The target is a flavodoxin-like domain-containing protein from Spirochaetia.

Target sequence: MGFLLVSYSLTGHVQFLCEIIATRLGCEHLPLAVKRPYPSQGFAKFYRGGRDATFHWPVRLATPIPDLSSFSTVIIATPVWASTVSPPIDSFLRKVDLSQKKVYVVISCSGGDTRRCQQRIHALAKSNGVLGSFLSIDPKEETWERDAQLASFCTAVMQGTIYEEEGSV

Starting nanobody (numbered sequentially): QVQLVESGGGLVQAGGSLRLSCAASGSTDDIEYMGWYRQAPGKERELVAAIFILTGSTYYADSVKGRFTISRDNAKNTVYLQMNSLKPEDTAVYYCAAKLFSNNKPYWGQGTQVTVSS

Structure prediction before any mutation:
Amino acid sequence: MGFLLVSYSLTGHVQFLCEIIATRLGCEHLPLAVKRPYPSQGFAKFYRGGRDATFHWPVRLATPIPDLSSFSTVIIATPVWASTVSPPIDSFLRKVDLSQKKVYVVISCSGGDTRRCQQRIHALAKSNGVLGSFLSIDPKEETWERDAQLASFCTAVMQGTIYEEEGSV
Amino acid sequence: QVQLVESGGGLVQAGGSLRLSCAASGSTDDIEYMGWYRQAPGKERELVAAIFILTGSTYYADSVKGRFTISRDNAKNTVYLQMNSLKPEDTAVYYCAAKLFSNNKPYWGQGTQVTVSS
Repeated sequence: MGFLLVSYSLTGHVQFLCEIIATRLGCEHLPLAVKRPYPSQGFAKFYRGGRDATFHWPVRLATPIPDLSSFSTVIIATPVWASTVSPPIDSFLRKVDLSQKKVYVVISCSGGDTRRCQQRIHALAKSNGVLGSFLSIDPKEETWERDAQLASFCTAVMQGTIYEEEGSV
Repeated sequence: QVQLVESGGGLVQAGGSLRLSCAASGSTDDIEYMGWYRQAPGKERELVAAIFILTGSTYYADSVKGRFTISRDNAKNTVYLQMNSLKPEDTAVYYCAAKLFSNNKPYWGQGTQVTVSS
């Protein structure tokens, strides 16, 4: 049973979550890099990152994409850029076939709406369903609730089941 | 917000069939998946089947695979659960559920009783 964690992180929030997930699952980790890195701050970050994300423009990956045949489950970890998936993850998803794999999603967002990011990932993955999304909104501080939710997410991934928070709306 | 209207429960003999339906209204373009949970007396609520709205992909609990089929009517935001080869252990309250992209917790219907007599 093979797990692959594919991630992109500019400022480190996604990377921090991925280190926890990779440790709990004992999974292989594929951090994506792009050939023309984005600046981490300033106007150029908003211009290039916002433009590429808004238009879903493909970006050139520096990271070689491995053969996915040995992985039954893929976890996609991305920040939200311009209300959607980050361009490196968008480009990865367009290059691979996940239709026969279980897919889970990890999203880091500094406030705002994650809906369009999730919808884009679902559309590109074309899997037997994205079985759950872990949403880290405004991740300025760790909490006991976040740690418990992340453990529950990892348990669902290990079991191949739909991840959901307990309780009703 | 989403409102869910369930129908189709009832009493059936073991080996029989029932079809449940659930219509969703409200913010239906935010729905990630719709599905069915069940809760038997003294047991925790369990997910039985789900259908993912964007892809049409389906999920089934092991206990119902091959016997239950979830489907949807795209035009009406309605999902159906066809339950065949029913067993007494399928007896439970069945709840329609909708999981939205914008919310970490599902919305629930009021539930419909399914009773399978031996």

All structures and binding changes here were predicted by computation, not observed in experiments.

Step 1 was L54I, and this variant was predicted to perform better than the start. The starting design had no reliable placement, whereas Ile54 in CDR2 packed on the target's helical Gln119 and His122. Its branching may fit that surface better. This became the template.

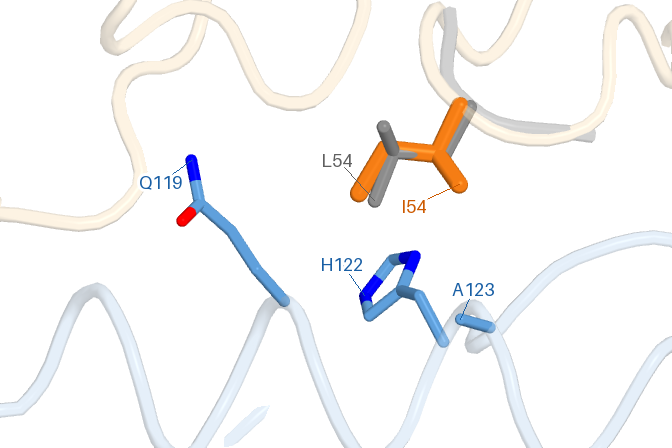
L54I beside target Gln119, His122 and Ala123, with the old side chain gray, the new one orange and target residues blue. These views use one predicted model apiece and draw its polar contacts as dashes; the text follows the consensus of the predictions, so the two can differ.

In step 2, F52S+T58V sharply reduced predicted binding. In CDR2, Phe52 had rested on target Gly129, Leu131 and Ile162, while Thr58 only grazed target Asn128. The variant could not be placed reliably. Losing the ring from a hydrophobic patch is the likelier cause, though neither mutation was tested alone.

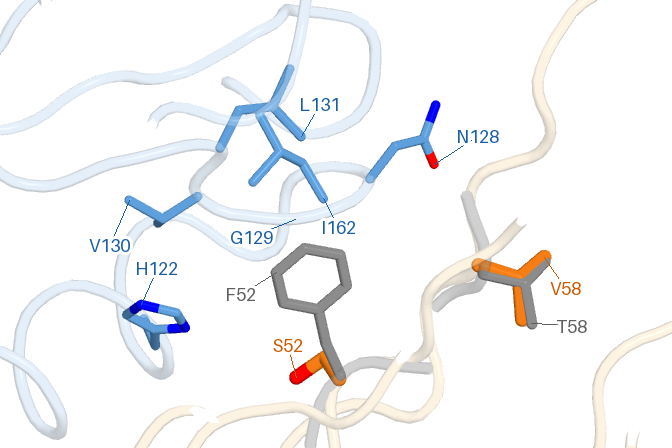
F52S+T58V overlaid on the template's pose, near target Asn128, Gly129, Leu131 and Ile162.

Step 3 tried Y33E+F52N, and the computed consequence for complex formation was a large loss. Tyr33 in CDR1 and Phe52 had both leaned on target Ile162. No dependable binding mode remained, perhaps because two polar replacements covered that isoleucine poorly.

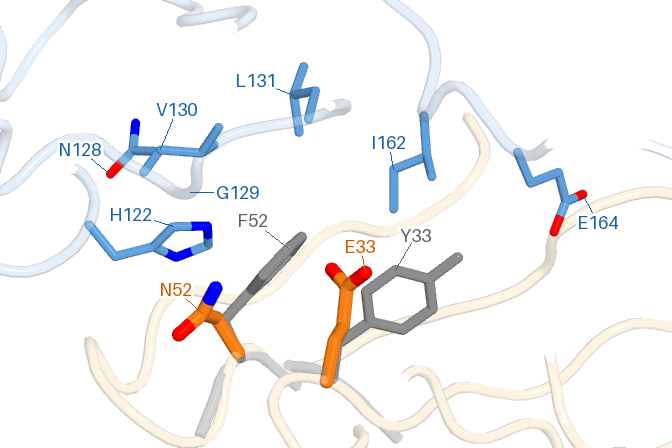
Y33E+F52N overlaid on the template's pose, near target Leu131, Ile162 and Glu164.

In step 4, the predicted effect of Y33R+S57G was strongly positive. Arg33 kept the packing on target Ile162, adding a hydrogen bond to the Tyr163 backbone and a salt bridge with Glu164 on the same strand. In CDR2, Gly57 gave up serine's bond to the target's Ser127 backbone and most of its contact with Asn128, but the binder's Thr58 backbone now bonded to that asparagine. Arginine plausibly suits a hydrophobic spot beside an acid, although glycine's flexibility may also have helped. Both mutations entered the template.

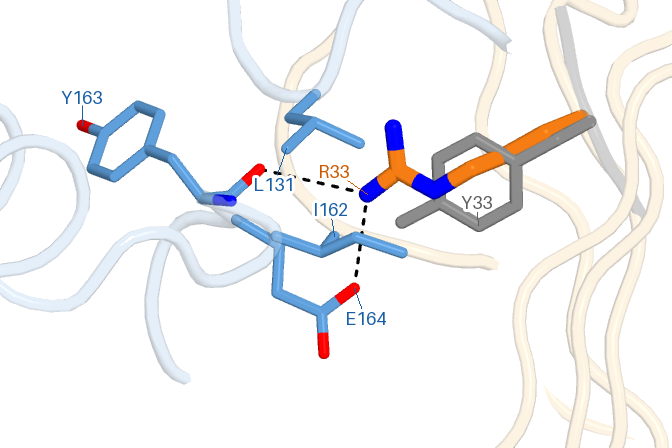
Y33R with target Leu131, Ile162, Tyr163 and Glu164.

The step 5 variant, R33Y+I54T, was predicted to perform far worse than the template. Tyr33 still packed on target Ile162 but lacked arginine's polar bonds. Ile54 had covered target Gln119, His122 and Ala123, whereas the smaller, more polar Thr54 only brushed the last two. Either loss could have mattered.

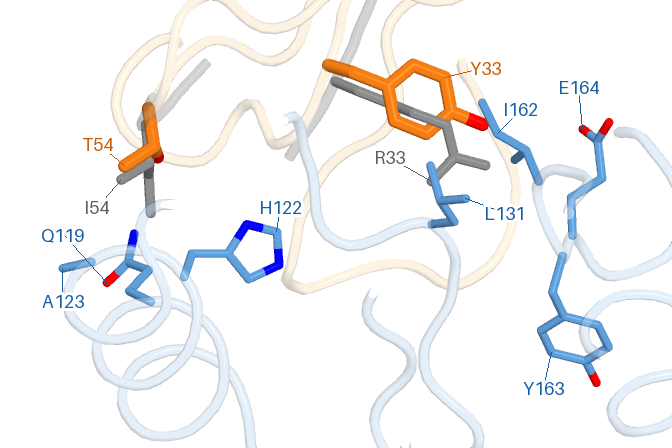
R33Y+I54T with target Gln119, His122, Ala123, Ile162 and Glu164.

In step 6, K99D+Y107F greatly reduced modelled binding. In CDR3, Lys99 had lightly touched target Gln118, and Tyr107 had packed on target Val169. The variant had no convincing placement, and those modest contacts do not show whether the charge reversal or the missing hydroxyl was responsible.

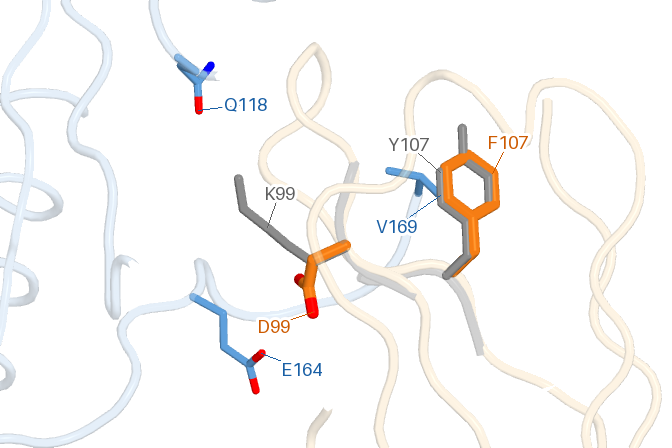
K99D+Y107F overlaid on the template's pose, near target Gln118, Glu164 and Val169.

Step 7, F101M+P106A, made essentially no difference to predicted complex formation. In CDR3, Met101 kept phenylalanine's packing on target Arg115, Gln118 and Gln119 and its backbone bond to Gln118, losing His122 but adding a backbone bond to Thr114. Ala106 retained little of proline's light contact with the target's tail. Binder Asp29 gained a salt bridge to target Arg115 and binder Ser102 a backbone bond to target Thr114, while Arg33 lost its bond to target Tyr163. These changes may have cancelled out, and the template stayed.

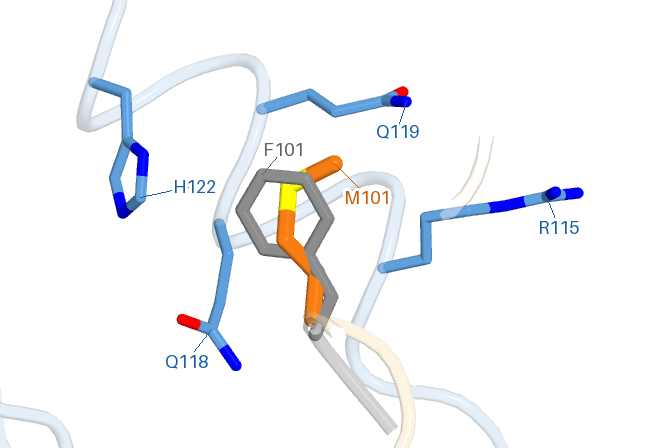
F101M with target Arg115, Gln118, Gln119 and His122.

In step 8, the computed effect of E32T+P106V was strongly negative. Glu32 in CDR1 had packed on target His122, and Pro106 had skimmed the target's tail between Glu164 and Val169. No reliable pose remained, possibly reflecting the lost charge, a reshaped CDR3, or both.

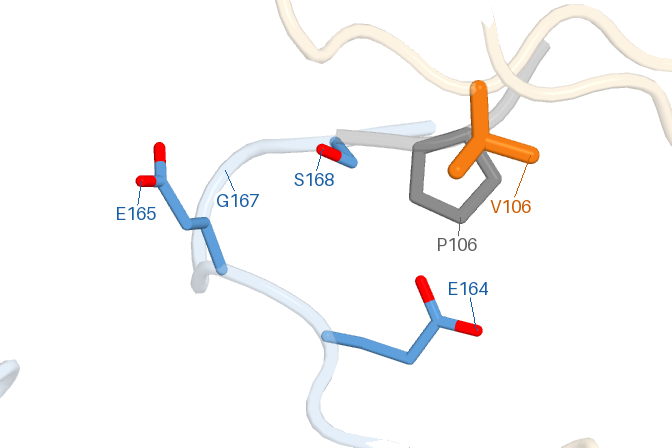
P106V with target Glu164, Glu165, Gly167 and Ser168.

The step 9 variant, D30W+F52S, performed far worse than the template in the prediction. Asp30 in CDR1 had lain against target Arg115, a natural partner for an acid, and Phe52 had covered target Leu131 and Ile162. As with the earlier polar replacements at 52, no trustworthy pose emerged, though the bulky tryptophan may share the blame.

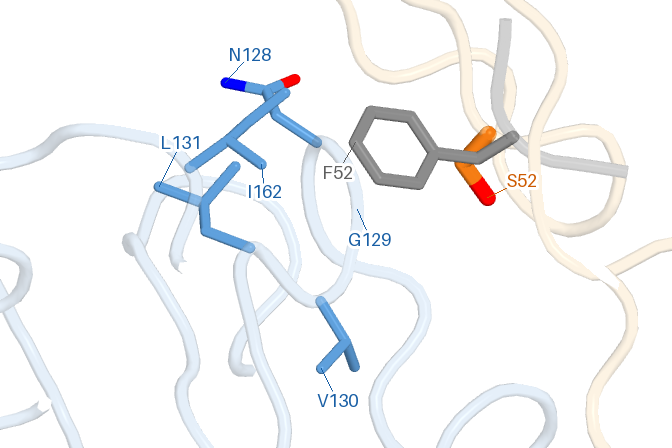
F52S with target Gly129, Leu131 and Ile162.

In step 10, Y59G+K105M reduced predicted binding. Tyr59 in CDR2 had packed on target Ile162; Gly59 made no steady contact, and framework Leu47 lost that isoleucine too. In CDR3, Met105 packed on target Gly167, where lysine had hovered near the acidic Glu165 and Glu166. Uncovering Ile162 or removing a favorable charge could explain the decline.

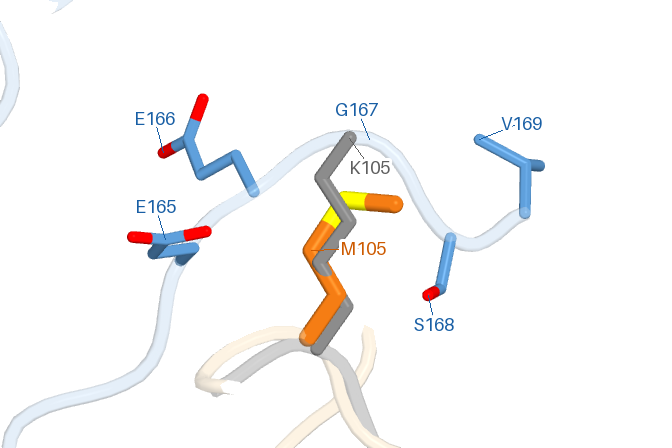
K105M with target Glu165, Glu166, Gly167 and Val169.

Step 11 was F101S, and the predicted consequence was a large loss of binding. Phe101 had spanned the target helix from Arg115 to His122, and with serine the binder had no dependable placement. Since methionine was tolerated alongside P106A, the position seems to need hydrophobic bulk more than a ring.

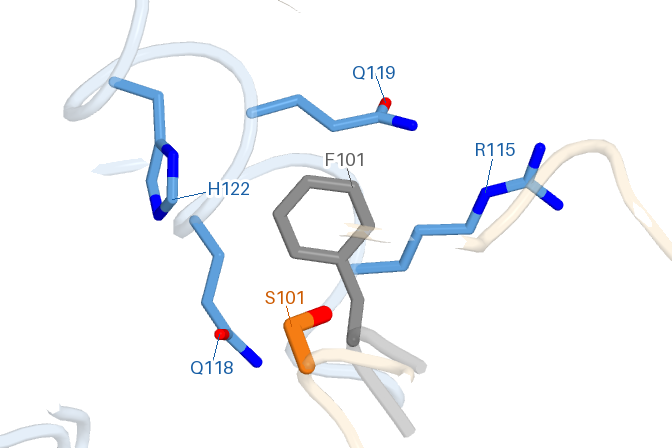
F101S overlaid on the template's pose, near target Arg115, Gln118, Gln119 and His122.

In step 12, the modelled effect of E32Y+N103A was strongly negative. Tyr32 still packed on target His122, but Ala103 in CDR3 lost asparagine's contact with target Val169. Binder Thr55 gained contacts with target Lys126 and Ser127, while Ile54 slipped off target Gln119 and Ala123 and Arg33 lost its bond to target Tyr163. The disturbance apparently spread beyond the mutated sites.

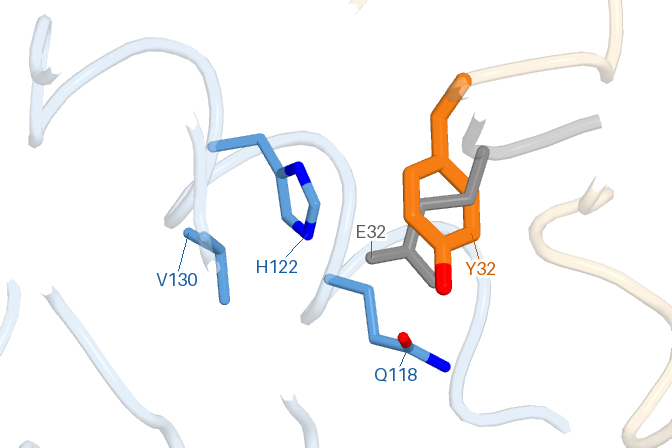
E32Y with target Gln118, His122 and Val130.

The step 13 variant, E32F+R33Y, was expected to bind far worse than the template. Aromatic rings replaced both the acid beside target His122 and the arginine paired with target Glu164, and no reliable pose was found. Both lost charges are plausible contributors.

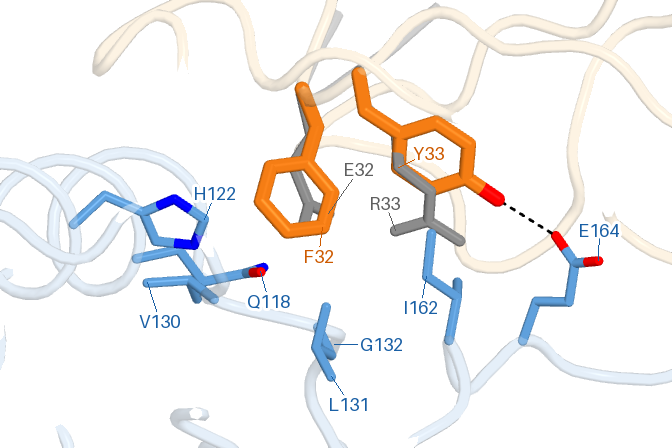
E32F+R33Y with target His122, Leu131, Ile162 and Glu164.

In step 14, E32Q sharply reduced predicted binding. Gln32 kept the packing on target His122 and even added a hydrogen bond to it, so the contacts do not explain the result. Glutamine is nearly the same size as glutamate, which suggests that the negative charge mattered. That also fits the threonine, tyrosine and phenylalanine variants.

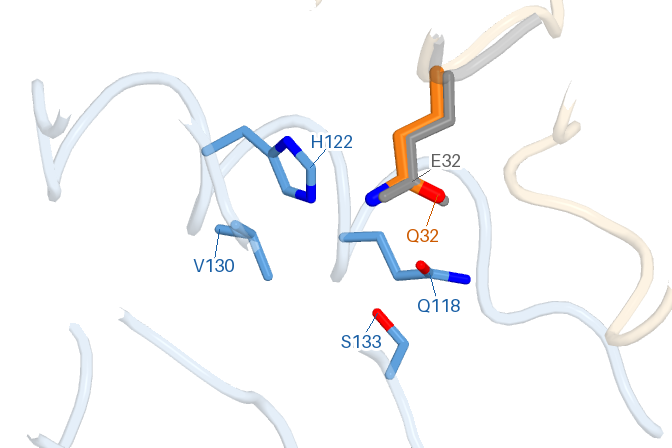
E32Q with target Gln118, His122, Val130 and Ser133.

Step 15, Y59F, left predicted complex formation about the same. Phe59 kept the contact with target Ile162 and also reached Leu131, so the hydroxyl looked dispensable as long as the ring remained. The template kept tyrosine.

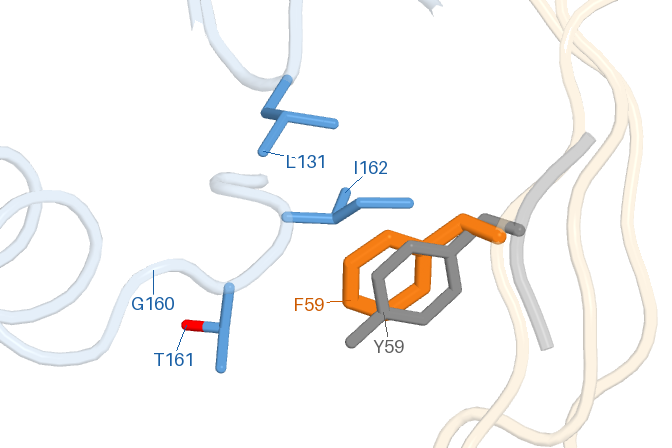
Y59F with target Leu131, Gly160, Thr161 and Ile162.

In step 16, the predicted effect of M34I+N104P was positive. Position 34 in CDR1 made no steady target contact before or after. In CDR3, Asn104 had hydrogen-bonded to target Glu165 and the Ser133 backbone, whereas Pro104 merely grazed Glu165. Binder Thr55 gained a bond to the target's Ser127 backbone, while Arg33 and Thr58 lost theirs to target Tyr163 and Asn128. The contacts do not account for the gain; a stiffer loop or better internal packing might. Both mutations were kept.

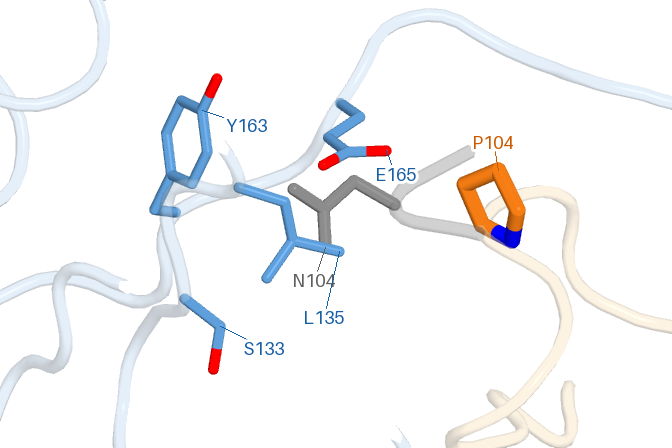
N104P with target Ser133, Leu135, Tyr163 and Glu165.

The best design overall was Y33R+M34I+L54I+S57G+N104P, predicted to bind far better than the start.

Its sequence: QVQLVESGGGLVQAGGSLRLSCAASGSTDDIERIGWYRQAPGKERELVAAIFIITGGTYYADSVKGRFTISRDNAKNTVYLQMNSLKPEDTAVYYCAAKLFSNPKPYWGQGTQVTVSS

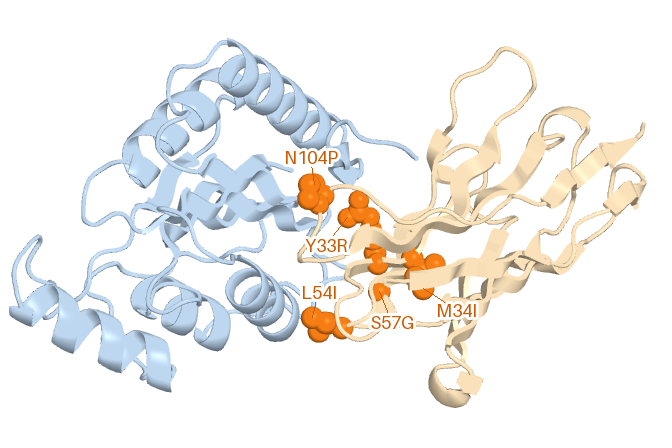
The final complex, with the target pale blue, the binder pale orange and side chains differing from the start as orange spheres.

The predictions favored a binder that covered both the target helix around His122 and the strand around Ile162. Facing the helix, that meant isoleucine at binder position 54, a large hydrophobic residue at 101 and glutamate at 32, with Asp30 beside target Arg115. Around target Ile162, they favored aromatic rings at 52 and 59, supported by framework Leu47. Arginine at 33 was favored together with glycine at 57, although in the final model its only steady contact was target Ile162, and framework Tyr37 bonded to target Glu164. Binder Ile34 and Pro104 were likewise supported only as a pair.

The clearest things to avoid were neutralizing the binder's Glu32 and shrinking Phe101 to serine. Paired mutations also argued against small polar residues at 52 or 54, glycine at 59, a return to tyrosine at 33, and K99D+Y107F.